# Side-chain requirements for a minibinder against a tRNA-binding arm protein

A helical surface that mixes charged and hydrophobic side chains poses a problem of balance: a binder must cover nonpolar patches without stranding charges away from water. The target here, a valyl-tRNA synthetase tRNA-binding arm domain-containing protein from Coprobacillaceae, presents such a surface to a 93-residue helical minibinder. All interfaces are computer-generated, and all effects on binding are predicted from them rather than measured.

Target sequence: MNIDVKKILDQAKDSYDRYFKDAPKLPENHGQDVVFDKEKMKEIINKKVNQLEGHVNNLNTLKKELEGESATVLNNTFPKDKEEYTKTTVNQMLKDYEEERKRIDDLEKKLDEIKK

Starting binder: GPEKLVDEYFEAFKKEINDIVENESDLEIRFDLKDKAVEDAKNAFKKKVDKLDLSEKDKKFLVIMFGTKQIKLKLDVSKILNDEIDDLLDELN

Predicted complex (target, then binder):
Amino acid sequence: MNIDVKKILDQAKDSYDRYFKDAPKLPENHGQDVVFDKEKMKEIINKKVNQLEGHVNNLNTLKKELEGESATVLNNTFPKDKEEYTKTTVNQMLKDYEEERKRIDDLEKKLDEIKK
Amino acid sequence: GPEKLVDEYFEAFKKEINDIVENESDLEIRFDLKDKAVEDAKNAFKKKVDKLDLSEKDKKFLVIMFGTKQIKLKLDVSKILNDEIDDLLDELN
Repeated sequence: MNIDVKKILDQAKDSYDRYFKDAPKLPENHGQDVVFDKEKMKEIINKKVNQLEGHVNNLNTLKKELEGESATVLNNTFPKDKEEYTKTTVNQMLKDYEEERKRIDDLEKKLDEIKK
Repeated sequence: GPEKLVDEYFEAFKKEINDIVENESDLEIRFDLKDKAVEDAKNAFKKKVDKLDLSEKDKKFLVIMFGTKQIKLKLDVSKILNDEIDDLLDELN
């Protein structure tokens, strides 16, 4: 799999920076007229949590399909190494999402510590 | 082979996301267009796969492979956003 990671990273930063346009990205001339909106940031973090739960549910569904009846189908036609690669990738992504959840918990904690 | 088709459609999907980011400045509209692009790309790939001379079970696996790549991309984007949020919160604290 050959993903253009730099291009994707640039897209993500652009999308999320514009999503935070009214949020507390400070200008180069820091702090003078910029107002941090803690409630807006809470909304963004809650949206990330909901998206994360959706992704975990999708990955678990894919995992069940790969391990259940799909396993016999894969043995009939597809190369065994492609089947094992896909299973490994799904399992690794589930671990990555567990780490991502912990990281989001840390972000929520940092946000709660910020005084308005 | 059919895995090459996955890569071709995934590259087209990434191009569509790039086009949305470059051509739409309204964040809420862009967000909705990106969500629609995810579903449209998956459906377009499924339509292509349905026409292949493959068993229904193999067709399902190809769609699973494509969906897995889309989810992996979203995970990578989420990690970058977390870095940006973390930096912002540290700057404010």

## The C-terminal half of helix 3

In comparison to the starting design, the mutant carrying D to A at position 86 shows no predicted change in affinity. Binder D86 forms salt bridges with target R103 and K110 and rests on L107, whereas alanine only grazes L107 and K110. The bridges may be dispensable, or offset by new helix 1 contacts as the binder shifts.

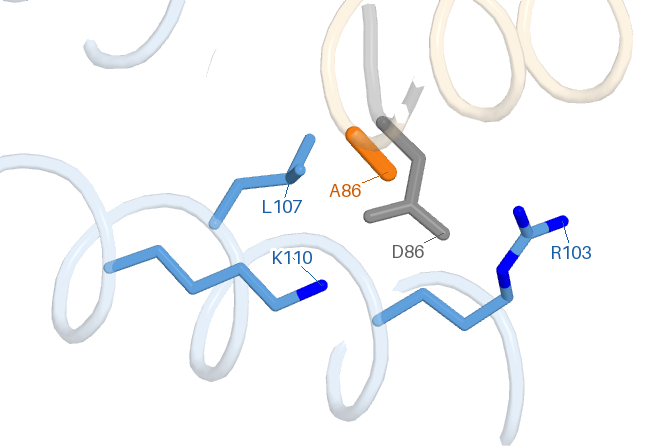
D to A at position 86 beside target R103, L107 and K110, with the old side chain gray, the new one orange and target residues blue. Throughout, dashed lines are the polar contacts of just the one model drawn; a bond that most other predictions lack is treated as absent in the text.

Substituting L to Q at position 89 leaves a weaker predicted binder. Leucine lies against target L107, K110 and L111, a patch that probably suits a polar amide poorly. The mutant cannot be placed reliably, so its contacts are unknown.

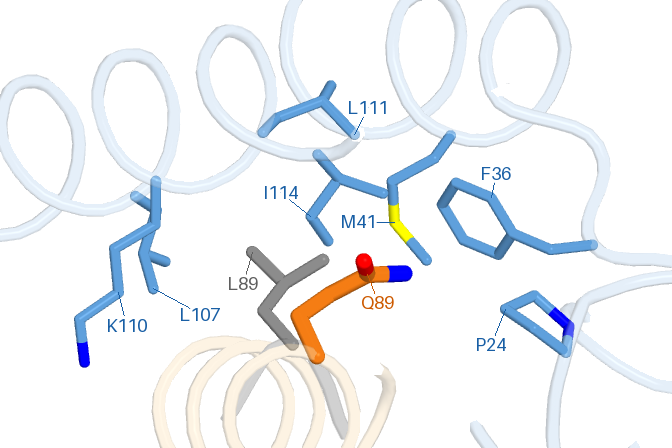
L to Q at position 89, overlaid on the earlier pose, near target L107, K110 and L111.

Per the model, binding after K to M at position 74 moves sharply upward, and this mutant becomes the running best. Both residues contact target H55, but methionine presumably does so without the cost of partly burying a charge. The binder also resettles, bringing its F31 against target K48, its I71 against H55, and its D35 into a hydrogen bond with Q51.

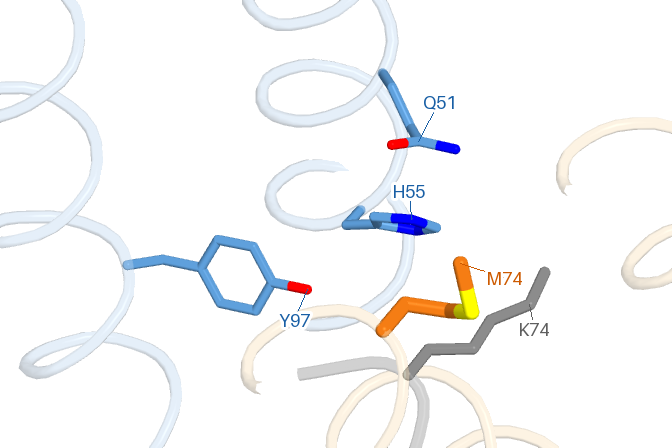
K to M at position 74, with target Q51, H55 and Y97.

With L to E at position 81, predicted binding is probably tighter, and the substitution is carried forward. Glutamate loses most of leucine's contact with target K48, so local packing does not explain the gain. Nearby positive charge may help, as may a shift that gives binder F31 contacts with target I44 and Q51.

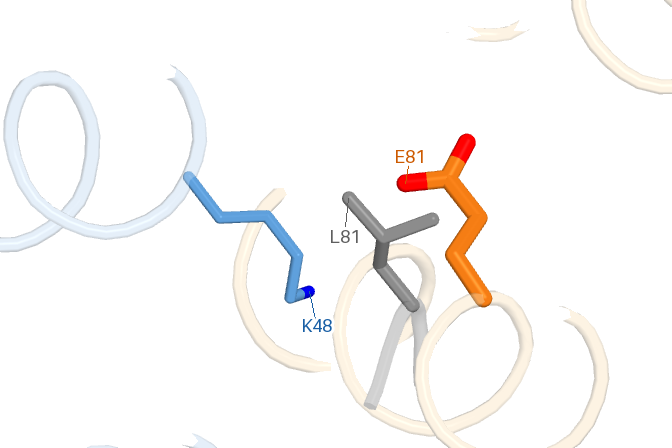
L to E at position 81, with target K48.

Compared with the running best, the mutant carrying D to P at position 76 shows unchanged computed affinity. Proline keeps aspartate's contact with target Y16 and adds Y19 and F20, but its tendency to strain helices may cancel any benefit.

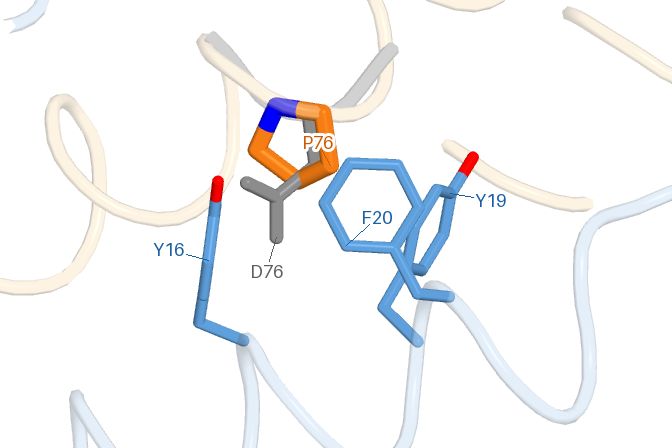
D to P at position 76, with target Y16, Y19 and F20.

Exchanging L to M at position 75 leaves an equally good binder in the model. Leucine touches target D96, Y97 and E100, while methionine meets L52, M93 and Y97, apparently an even trade.

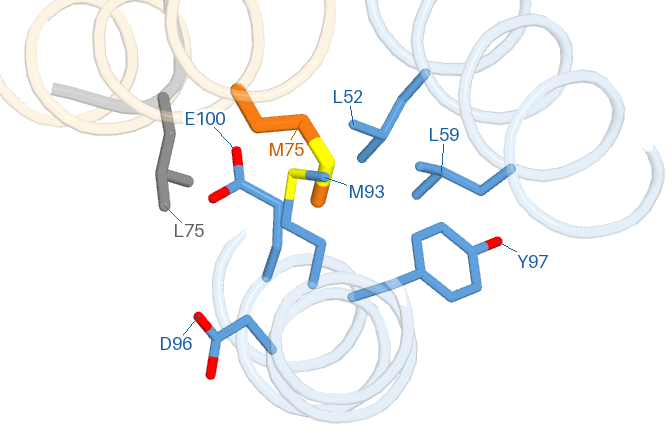
L to M at position 75, with target L52, M93, Y97 and E100.

## The flanking helices and the first half of helix 3

Modelled binding after V to H at position 21 moves neither up nor down. This helix 1 valine leans on target P24, whereas histidine merely brushes K25, suggesting a peripheral contact of little value.

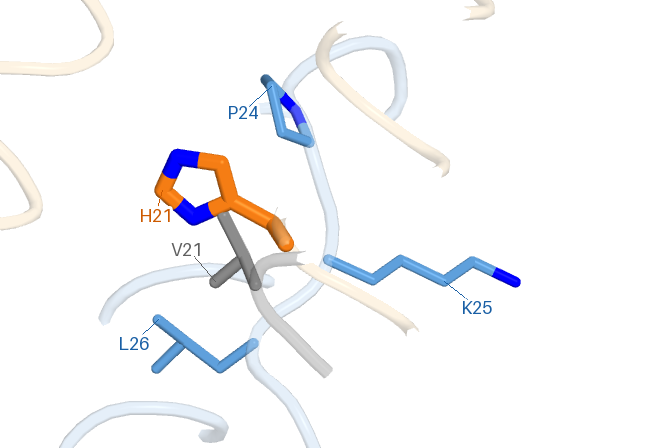
V to H at position 21, with target P24, K25 and L26.

The mutant with I to Y at position 64 is probably indistinguishable from the running best in predicted affinity. Tyrosine retains the contact with target L62 and also reaches L66, so the site appears to accommodate a ring without rewarding it.

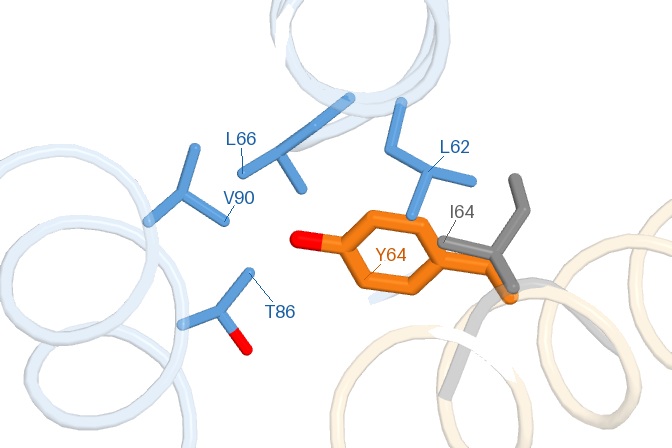
I to Y at position 64, with the old binder overlaid on the new pose, near target L62 and L66.

Against the running best, E to D at position 28 brings no change in expected affinity. In helix 2, glutamate pairs with target K40 but lies near the like-charged E43. Aspartate keeps that bridge, avoids E43 and adds a bridge to target K47. Competition from water may explain why this earns nothing.

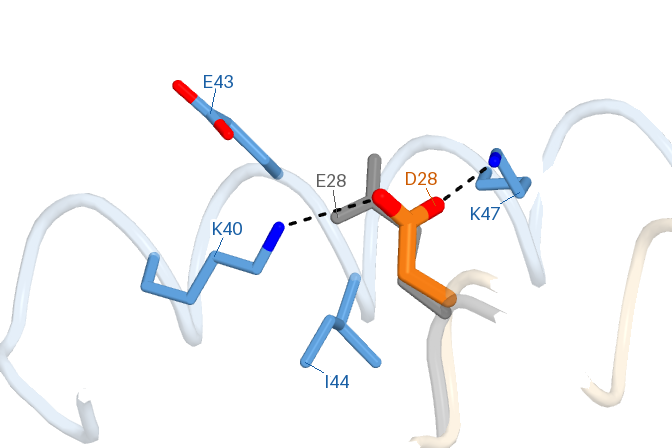
E to D at position 28, with target K40, E43 and K47.

Substituting G to Q at position 67 leaves a stronger predicted binder, which becomes the running best. Glycine has no stable partner, while glutamine lies against target L62, and the adjusted pose brings binder F61 onto target L66 and E83. Added packing and glutamine's greater helix propensity could both contribute.

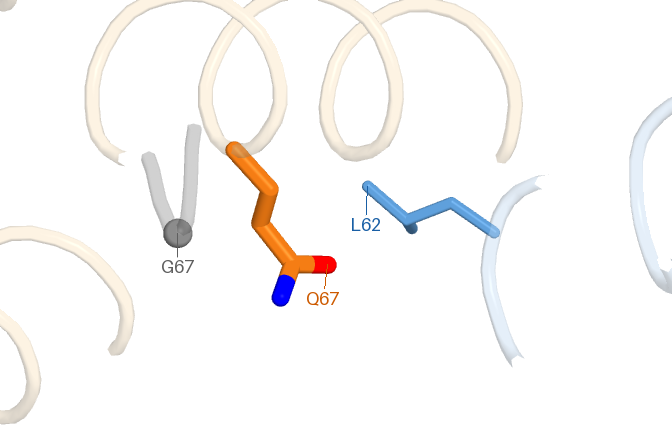
G to Q at position 67, with target L62.

## Along helix 3 and across to helix 2

Computed binding after S to Q at position 78 moves downward. Serine hydrogen-bonds to target K48 and E100. Glutamine bonds to K48 and Q51 but gives up E100, and binder F31 loses its backbone hydrogen bond with Q51. The longer side chain seems to disturb a polar network that serine fits.

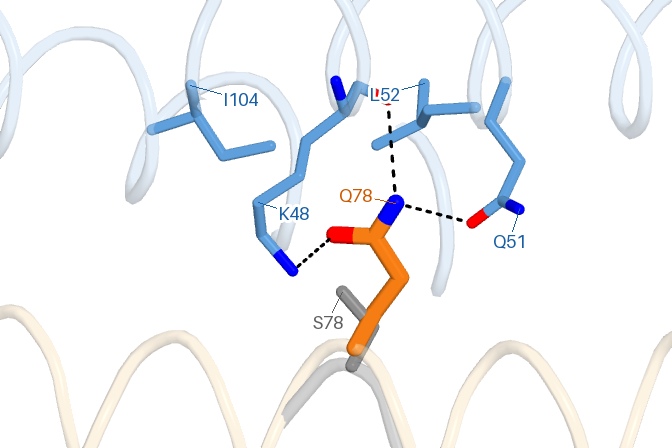
S to Q at position 78, with the old binder overlaid on the new pose, near target K48 and Q51.

With L to K at position 89, predicted binding is probably looser. Leucine now nestles among target M41, L107, K110, L111 and I114. Lysine loses M41 and L107 and brings positive charge near K110. As with glutamine, the likely fault is polarity in a hydrophobic pocket.

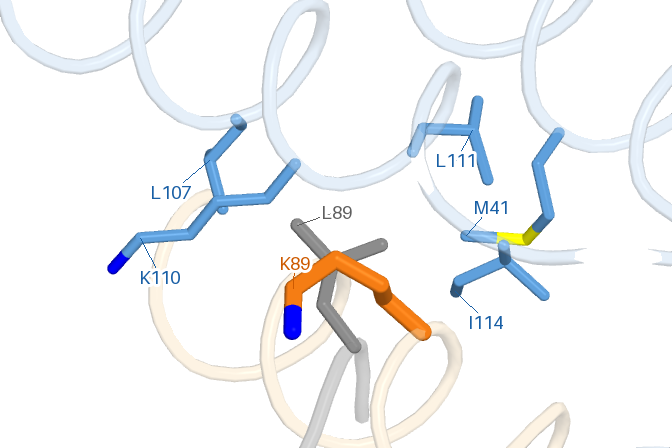
L to K at position 89, with target M41, L107, K110, L111 and I114.

Relative to the running best, the mutant carrying L to F at position 62 shows the same modelled affinity. Either side chain rests on target F78, and an aromatic partner offers no apparent advantage.

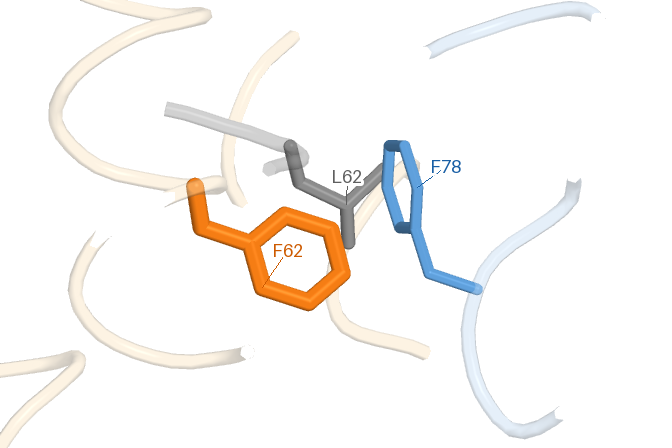
L to F at binder position 62, with target F78.

Changing I to Q at position 80 is predicted to leave an equally good binder. Neither residue holds a lasting contact with the target, which probably explains the tolerance.

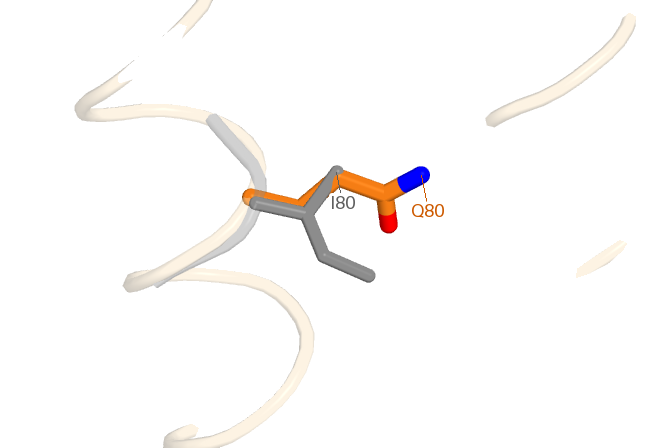
I to Q at position 80, with the old binder overlaid on the new pose and no target residue near enough to draw.

Per the model, binding after I to G at position 71 stays level. Glycine forfeits isoleucine's packing against target H55, L59 and Y97, keeping only the backbone hydrogen bond with Y97. The contacts do not explain why so large a deletion is tolerated.

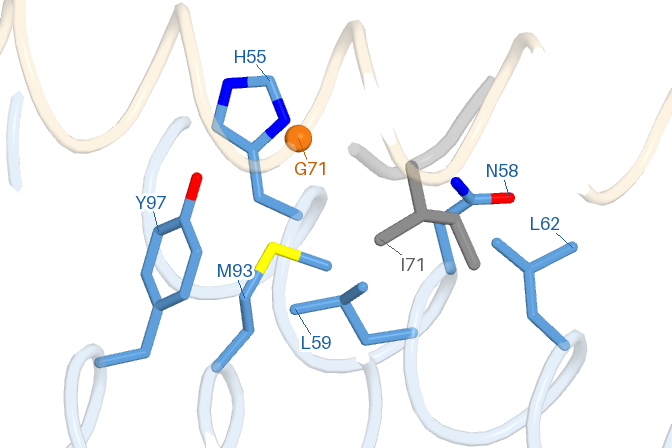
I to G at position 71, with target H55, L59 and Y97.

Predicted binding with L to F at position 75 is probably indistinguishable from that of the running best. The ring keeps target Y97 but exchanges D96 and E100 for L52, H55, L59 and M93. Backbone hydrogen bonds from binder positions 71 and 75 to Y97 disappear, perhaps offsetting the broader packing.

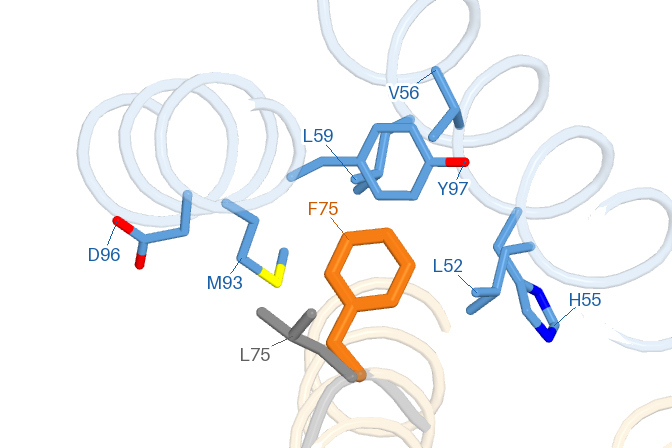
L to F at position 75, with target L52, H55, L59, M93 and Y97.

In comparison to the running best, the mutant carrying E to Q at position 28 shows no computed change in affinity. Hydrogen bonds to target K40 and E43 replace the K40 salt bridge and the repulsion from E43. A negative charge therefore seems optional here.

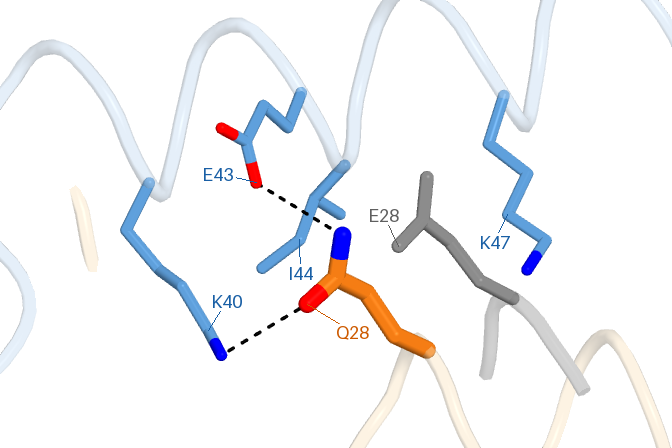
E to Q at position 28, with target K40, E43 and I44.

## The interface as a whole

The best design overall combines K to M at position 74, L to E at position 81 and G to Q at position 67, and is predicted to bind far better than the start.

Final binder: GPEKLVDEYFEAFKKEINDIVENESDLEIRFDLKDKAVEDAKNAFKKKVDKLDLSEKDKKFLVIMFQTKQIKLMLDVSKIENDEIDDLLDELN

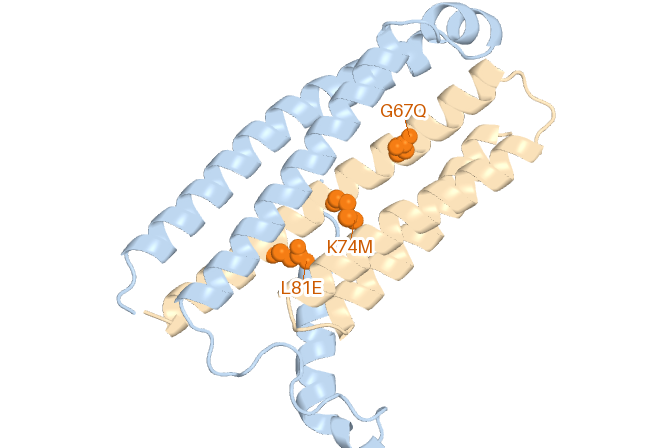
The final complex, with the target pale blue, the binder pale orange and side chains that differ from the start as orange spheres.

The predictions favor an interface carried by binder helix 3. They prefer uncharged methionine to lysine at position 74, against target H55, and glutamine to glycine at 67, against target L62. Glutamate outperforms leucine at 81, near target K48, for less certain reasons. Position 78 suits a small hydrogen-bonding residue between target K48 and E100, and position 89 a hydrophobic one in the pocket around target M41, L107 and L111. Binder F31, F61 and N82 also make broad contacts, although no substitution tests them.

The changes to avoid, by these predictions, are polar or charged residues at binder position 89, a long amide at 78 and a return to lysine at 74. Larger side chains at 62, 64 and 75 and altered salt bridges at 28 and 86 are tolerated without benefit, so additional contacts alone do not imply tighter predicted binding.